# Mutating a minibinder against a stress-response A/B barrel protein

The target is a stress-response A/B barrel domain-containing protein. Its binding site is largely helical, with contributions from strands and a loop, and it mixes hydrophobic side chains with polar and acidic ones.

Target sequence: MIFHQLRFKFRDETTEEQKEAVLARLRRTAAVESVSFATVGRRIGDSADDGLTHGYYVAIADLAALERYMYDPVHLEGDPYIVPHFDTLVIGPDVTDDPDPDLAAKIMEVNQRKLEDYPEWAELMATVPEVRIAL

Starting 68-residue minibinder: MTKEEKIKKANEILDRFEKRAKEIKDKNPKFAAILKVFAQFVKSMGLNVLSDETLDRDIEKYKKFEKQ

Folding the sequences together gives this model.
Amino acid sequence: MIFHQLRFKFRDETTEEQKEAVLARLRRTAAVESVSFATVGRRIGDSADDGLTHGYYVAIADLAALERYMYDPVHLEGDPYIVPHFDTLVIGPDVTDDPDPDLAAKIMEVNQRKLEDYPEWAELMATVPEVRIAL
Amino acid sequence: MTKEEKIKKANEILDRFEKRAKEIKDKNPKFAAILKVFAQFVKSMGLNVLSDETLDRDIEKYKKFEKQ
């Protein structure tokens, strides 16, 4: 099992209606067949420590499912309507109970291949004022 | 080369990606974003987790990407 997480804060100009639409799109991405279970929503505690108000958490069964998740059309087509609303995005850390000692290297290879195949994703990430990647 | 020397070499290439991204941001913002995000993803995973063979292959991949 691989747990993938995002933590984020909306831009100040994003309206409540827009936030609800973004969360709905995130829930559609979290509901693709390759995701075993998920939760998407507001942070339970206050955000006084780091300003991150929301989270996106998906459980993915294995590396093959992770690759299907990363390349899923629902995920890829949703991101342009989601990512422009982020002021701050923290990607990871991802955690696993998979004993494969080579899992991290295999995940890195899938991530590198996605960036080569889908450079538009890097362009979207560049629109976010603050991104931290902690896979 | 030792594994440690390969990791140092790979990190030097990724550092050049980030530097170049800052230099070309105004002229080629799309490619600047690709360089920056690529370097951030590779560094976040940590090169220590790669095998010696995978490091050799990935260093060659980074060199080819740098020449674009």

The site includes the target's helical residues from Ala104 to Ala126, strand residues such as Ile133, and Leu135 in a loop. The binder meets it with helix 2, helix 3 and the loop between them. Each mutant changes one binder residue and is compared with the running best, initially the starting design. None of these binders has been made or tested, so all structures and binding effects are computed predictions.

## 1. Mutant I34Y

What happens when Ile34 in the binder's helix 2 becomes tyrosine?

Prediction: I34Y is predicted to leave binding about the same. Tyrosine rests against the target's Pro119 and Ala122 just as isoleucine does, so the larger side chain finds no new partner. Elsewhere, binder Arg57 loses its salt bridge to target Glu109. The mutation is not kept.

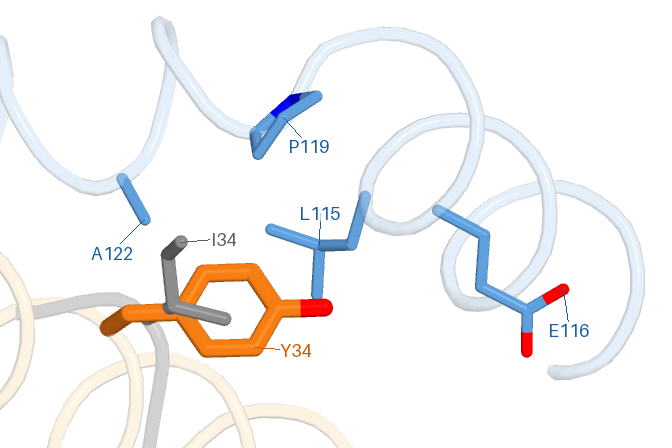
I34Y, with the old side chain in gray, the new one in orange, and target Leu115, Glu116, Pro119 and Ala122 in blue. Each close-up shows one of several predicted models, with close polar atoms joined by dashes; some don't hold up in repeat predictions, and the text doesn't count them.

## 2. Mutant K61M

How does methionine fare in place of Lys61 in helix 3?

Prediction: This mutation is predicted to weaken binding. Lys61 forms a salt bridge with target Glu116, whereas the mutant cannot be placed reliably on the target. Methionine is long but uncharged, which suggests that the positive charge matters. Lys61 stays.

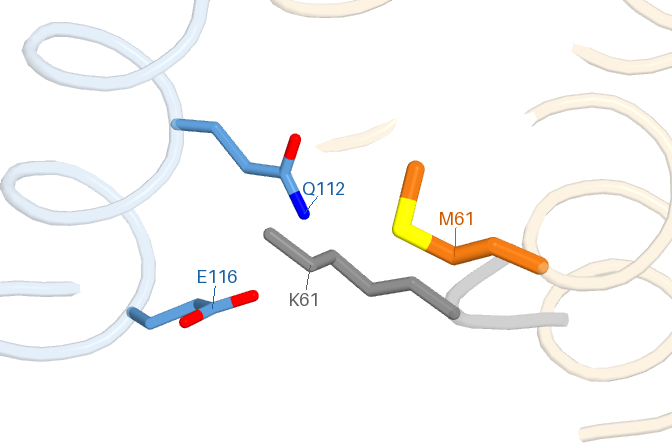
K61M beside target Gln112 and Glu116.

## 3. Mutant F41Y

What follows from adding a hydroxyl to Phe41 in helix 2?

Prediction: Little change in binding is predicted for F41Y. Phenylalanine contacts target Asn111, Leu115, Trp121, Ile133 and Leu135. Tyrosine gives up Leu115 and Trp121 but keeps the rest, so either aromatic ring seems acceptable in this design. The running best is unchanged.

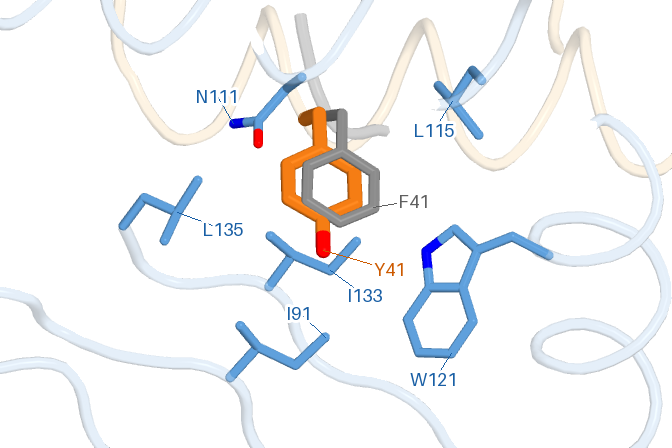
F41Y among target Ile91, Asn111, Leu115, Trp121, Ile133 and Leu135.

## 4. Mutant M45G

What if Met45 in helix 2 is replaced by glycine?

Prediction: Binding is predicted to stay much as it is. Methionine lies against target Ala104, Ile107, Met108 and Leu135, while glycine only grazes the last two. Binder Ile34 also loses target Ala122, and binder Phe41 loses target Asn111. The contacts do not explain why these losses cost so little. Met45 is retained.

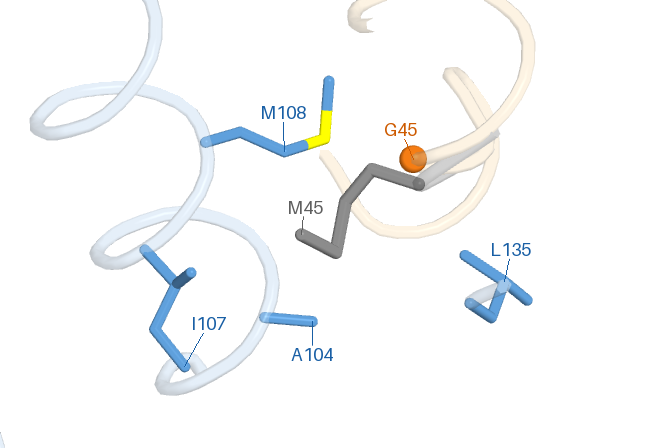
M45G with target Ala104, Ile107, Met108 and Leu135.

## 5. Mutant R57K

How does exchanging Arg57 in helix 3 for lysine affect binding?

Prediction: The exchange is predicted to be roughly neutral. Arginine makes a salt bridge with target Glu109, and lysine, though also positive, makes no lasting contact with the target. That bridge therefore appears to contribute little. R57K is not carried forward.

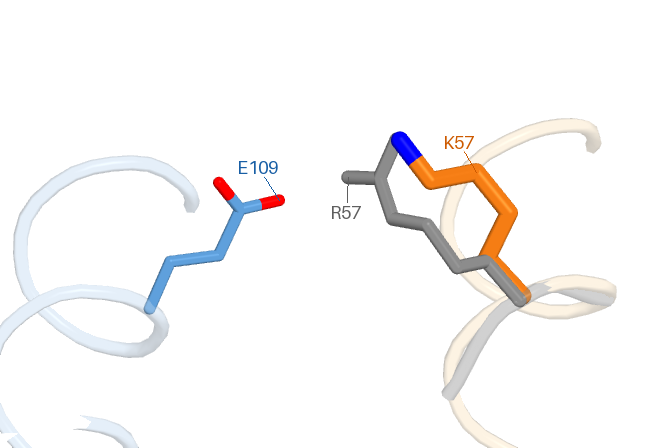
R57K and target Glu109.

## 6. Mutant D58S

What is the effect of serine in place of Asp58 in helix 3?

Prediction: D58S is predicted to make no appreciable difference to binding. Aspartate only brushes target Gln112 in this design, and the smaller serine has no persistent partner, so there is probably little to lose. The starting design remains the running best.

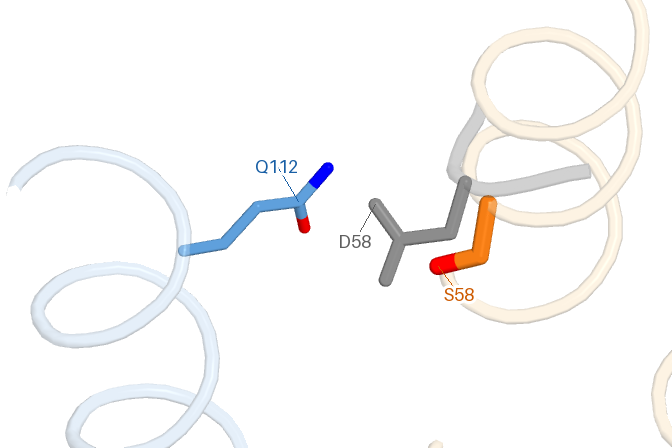
D58S and target Gln112.

## 7. Mutant A33L

What happens when Ala33 in helix 2 becomes leucine?

Prediction: Leucine is predicted to impair binding. Alanine sits in light contact with target Ala122, Glu123 and Ala126, and no dependable bound arrangement emerges for the mutant. A plausible reading is that leucine needs more room than this close approach allows. Ala33 stays.

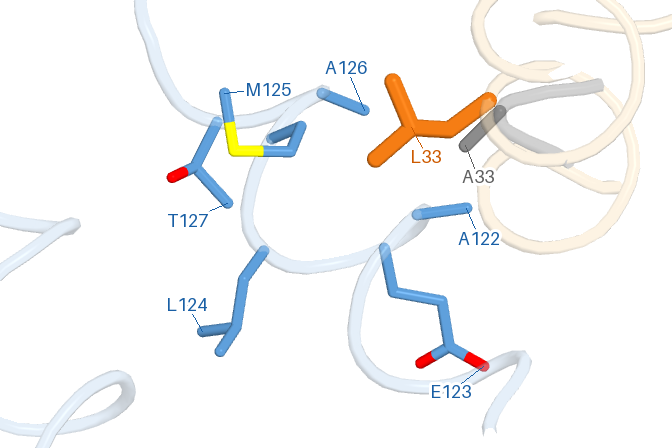
A33L laid onto the earlier design's pose, with target residues Ala122 through Thr127.

## 8. Mutant K61T

How does threonine compare with Lys61 in helix 3?

Prediction: K61T is predicted to weaken binding. Short, neutral threonine cannot reproduce the salt bridge to target Glu116, and the mutant's position on the target is uncertain. Both a hydrophobic and a polar replacement fall short, which again points to lysine's charge. The mutation is dropped.

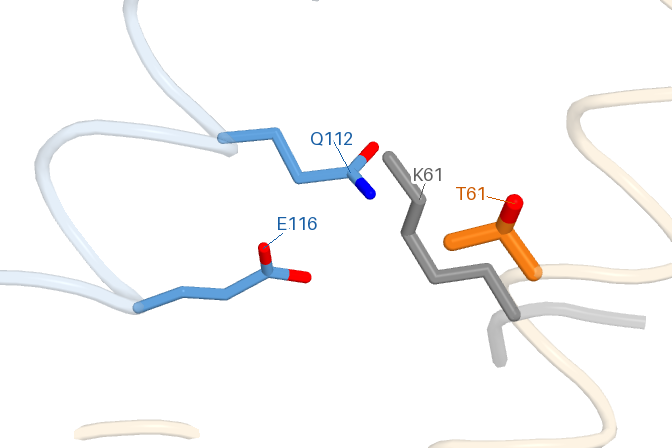
K61T beside target Gln112 and Glu116.

## 9. Mutant S44Q

What if Ser44 in helix 2 is replaced by glutamine?

Prediction: S44Q is predicted to strengthen binding greatly. Serine simply rests against target Ile133. Glutamine keeps that contact and adds a hydrogen bond to the Ile133 backbone, while binder Gln40 gains one to the backbone of target Val131. The longer amide side chain probably reaches backbone groups that serine cannot, fastening helix 2 to this strand.

Packing shifts as well. Binder Ala33 now meets target Glu123, and binder Val37 gains target Ala126 but loses Trp121. Binder Ile34 and Phe41 lose target Ala122 and Asn111, respectively. This mutant becomes the running best.

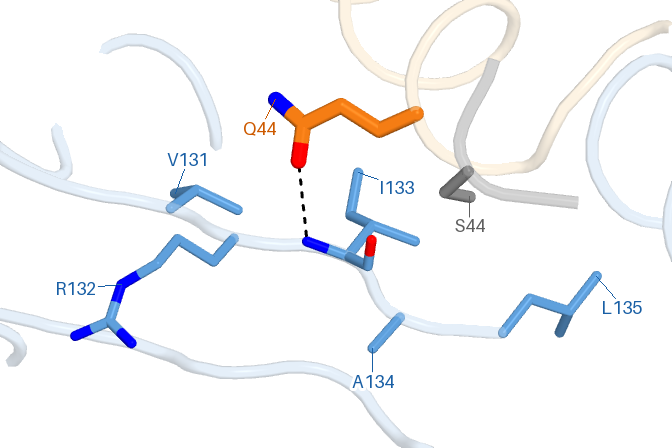
S44Q alongside target Val131, Arg132, Ile133, Ala134 and Leu135.

## 10. Mutant V37F

With Gln44 in place, what does phenylalanine do at Val37 in helix 2?

Prediction: It is predicted to impair binding severely. Valine fits against target Ala122, Met125 and Ala126, but the mutant yields no trustworthy model of the complex. The ring is likely too bulky for a spot that suits a compact hydrophobic side chain. Val37 stays.

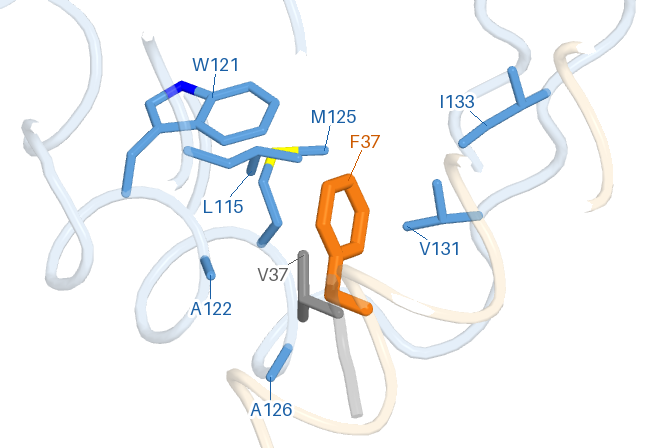
V37F with target residues including Trp121, Ala122, Met125 and Ala126.

## 11. Mutant D58F

How does the binder respond when Asp58 in helix 3 becomes phenylalanine?

Prediction: Binding is predicted to weaken sharply. In the running best, Asp58 hydrogen-bonds to target Gln112, although it lies near the similarly charged target Glu109. With phenylalanine, the binding geometry is unresolved. The ring cannot make that hydrogen bond and may crowd a polar patch. D58F is set aside.

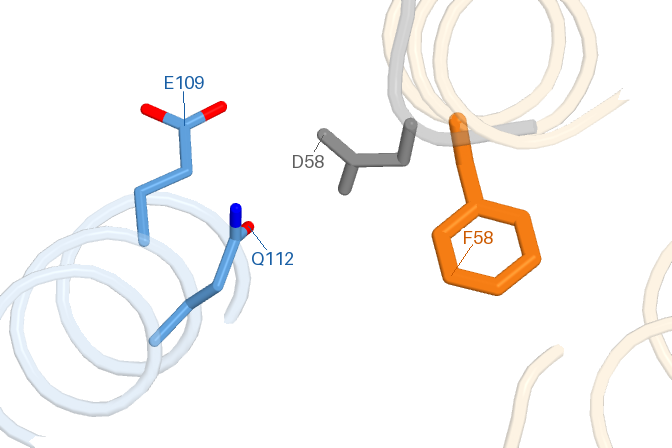
D58F near target Glu109 and Gln112.

## 12. Mutant F41M

What is the effect of methionine in place of Phe41 in helix 2?

Prediction: F41M is predicted to impair binding greatly. Phe41 now nestles among target Ile91, Leu115, Trp121, Met125, Val131 and Ile133, of which methionine keeps only Leu115, Trp121 and Ile133. Binder Gln40 loses its hydrogen bond to target Val131, and binder Ala33 and Val49 lose target Glu123 and Met108, respectively. Since tyrosine is tolerated in the starting design, this pocket seems to need an aromatic ring to fill it. Phe41 is retained.

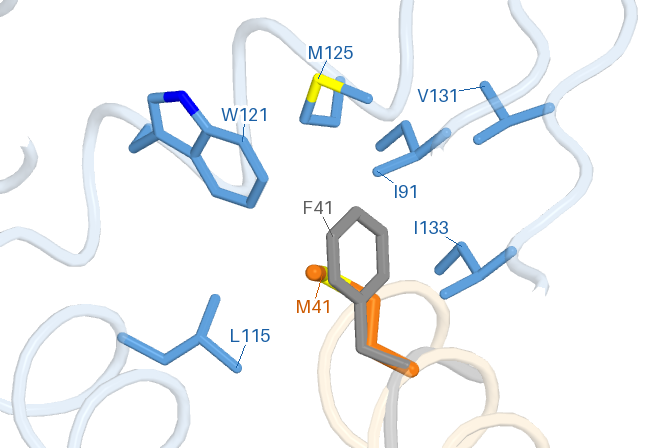
F41M among target Ile91, Leu115, Trp121, Met125, Val131 and Ile133.

## 13. Mutant F38W

What happens when Phe38 in helix 2 becomes tryptophan?

Prediction: Tryptophan is predicted to weaken binding substantially. It preserves phenylalanine's packing with target Gln112 and Leu115, and adds a hydrogen bond to Gln112 and contact with Glu116. However, binder Phe41 loses target Leu115, binder Val49 loses target Met108, and binder Lys61 loses its hydrogen bond to Gln112. The larger ring may win its contacts at the expense of the wider interface. Phe38 stays.

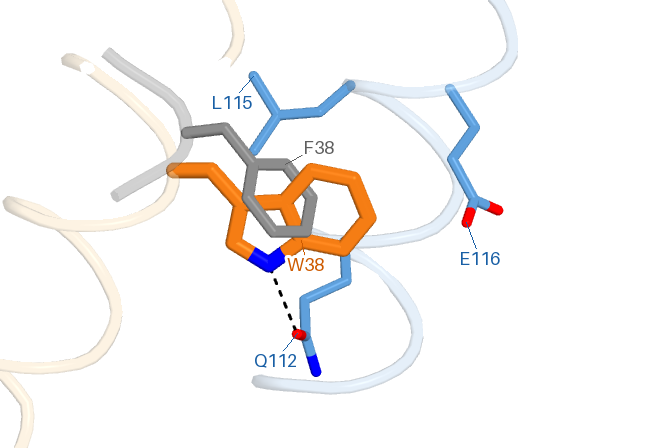
F38W beside target Gln112, Leu115 and Glu116.

## 14. Mutant I34F

How does phenylalanine fare in place of Ile34 in helix 2?

Prediction: This mutation is predicted to improve binding by a wide margin. Isoleucine touches target Pro119, whereas phenylalanine lies against Leu115 and Glu116. Binder Gln40, Val49 and Phe65 gain packing with target Ile133, Ala105 and Glu116, respectively, while binder Phe41 loses target Val131 and binder Val42 loses target Met108.

The ring probably extends the hydrophobic cover over Leu115. Tyrosine at this position does not make that move, but it is modelled without Gln44, so either its hydroxyl or the background could account for the difference. I34F joins S44Q in the running best.

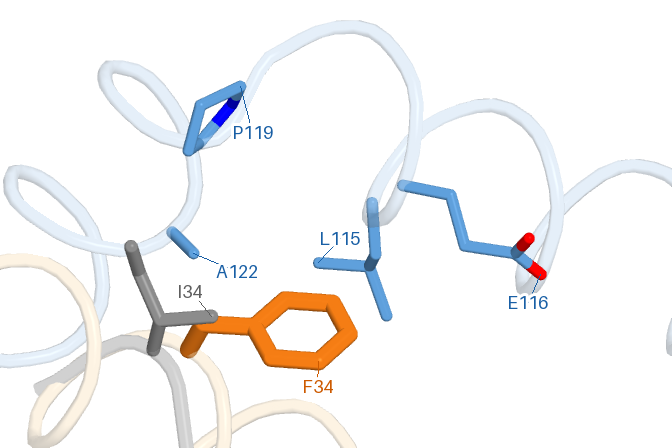
I34F with target Leu115, Glu116, Pro119 and Ala122.

## 15. Mutant D58R

What follows from reversing the charge of Asp58 in helix 3 with arginine?

Prediction: D58R is predicted to impair binding heavily. Arginine keeps the hydrogen bond to target Gln112, adds packing there, and forms a salt bridge with target Glu116. Binder Val42 and Leu47 gain contact with target Met108, but binder Val49 loses it, and binder Lys61 loses its hydrogen bond to Gln112.

These contacts do not readily explain so large a penalty. Bulk may be the problem, since phenylalanine also fares badly and small serine is tolerated, albeit in the starting design. Asp58 stays.

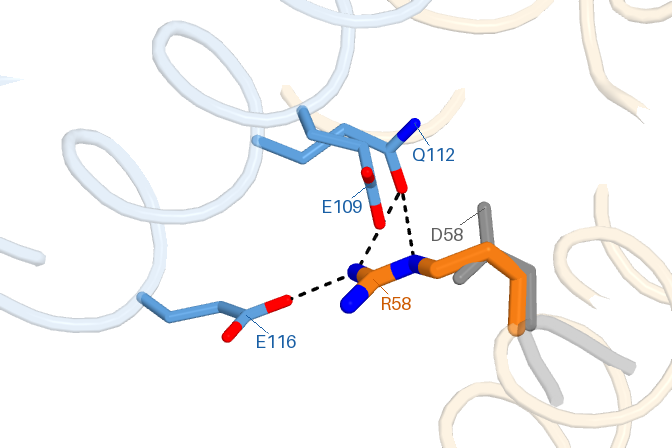
D58R near target Glu109, Gln112 and Glu116.

## 16. Mutant R57Y

What if Arg57 in helix 3 is replaced by tyrosine?

Prediction: Binding is predicted to be essentially unchanged. Arg57 has no stable target partner in the running best, and tyrosine finds none either, although binder Lys30 gains contact with target Pro119. As with lysine, the position appears peripheral. R57Y is not kept.

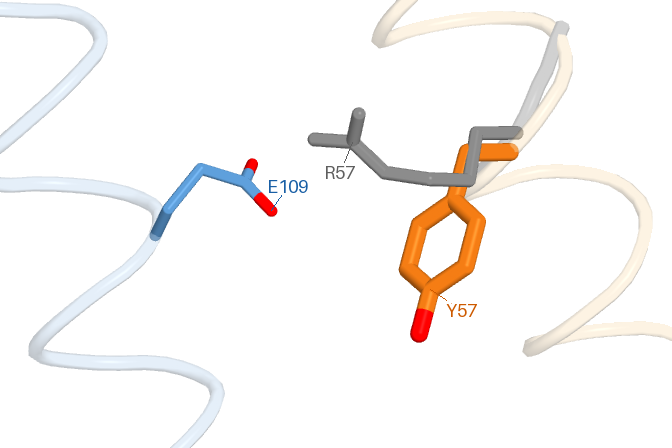
R57Y and target Glu109.

## The overall best and what the target favors

The overall best design carries S44Q and I34F and is predicted to bind far more strongly than the start, with a confidently modelled interface.

Final sequence: MTKEEKIKKANEILDRFEKRAKEIKDKNPKFAAFLKVFAQFVKQMGLNVLSDETLDRDIEKYKKFEKQ

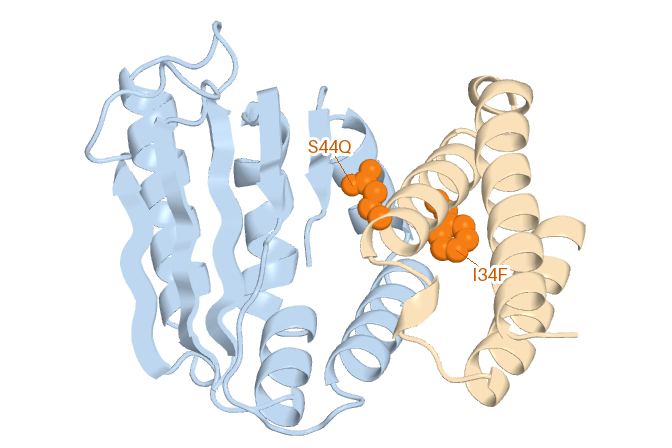
The whole final complex, with the target in pale blue, the binder in pale orange, and the side chains changed by I34F and S44Q as orange spheres.

The predictions favor a hydrophobic face on binder helix 2. It has an aromatic ring at position 41 among target Leu115, Trp121, Met125 and Ile133, phenylalanines at 34 and 38 against target Leu115, and compact side chains at 33 and 37. Beside this face, glutamine is favored at 44, where it joins binder Gln40 in hydrogen bonding to the target's strand backbone.

On helix 3, the predictions favor lysine at 61, paired with target Glu116, and a small polar residue at 58 near target Gln112. Binder position 57 tolerates both substitutions tried, and position 45 tolerates glycine in the starting design. The changes to avoid, as modelled, are extra bulk at 33, 37, 38 or 58, loss of the ring at 41, and loss of the positive charge at 61.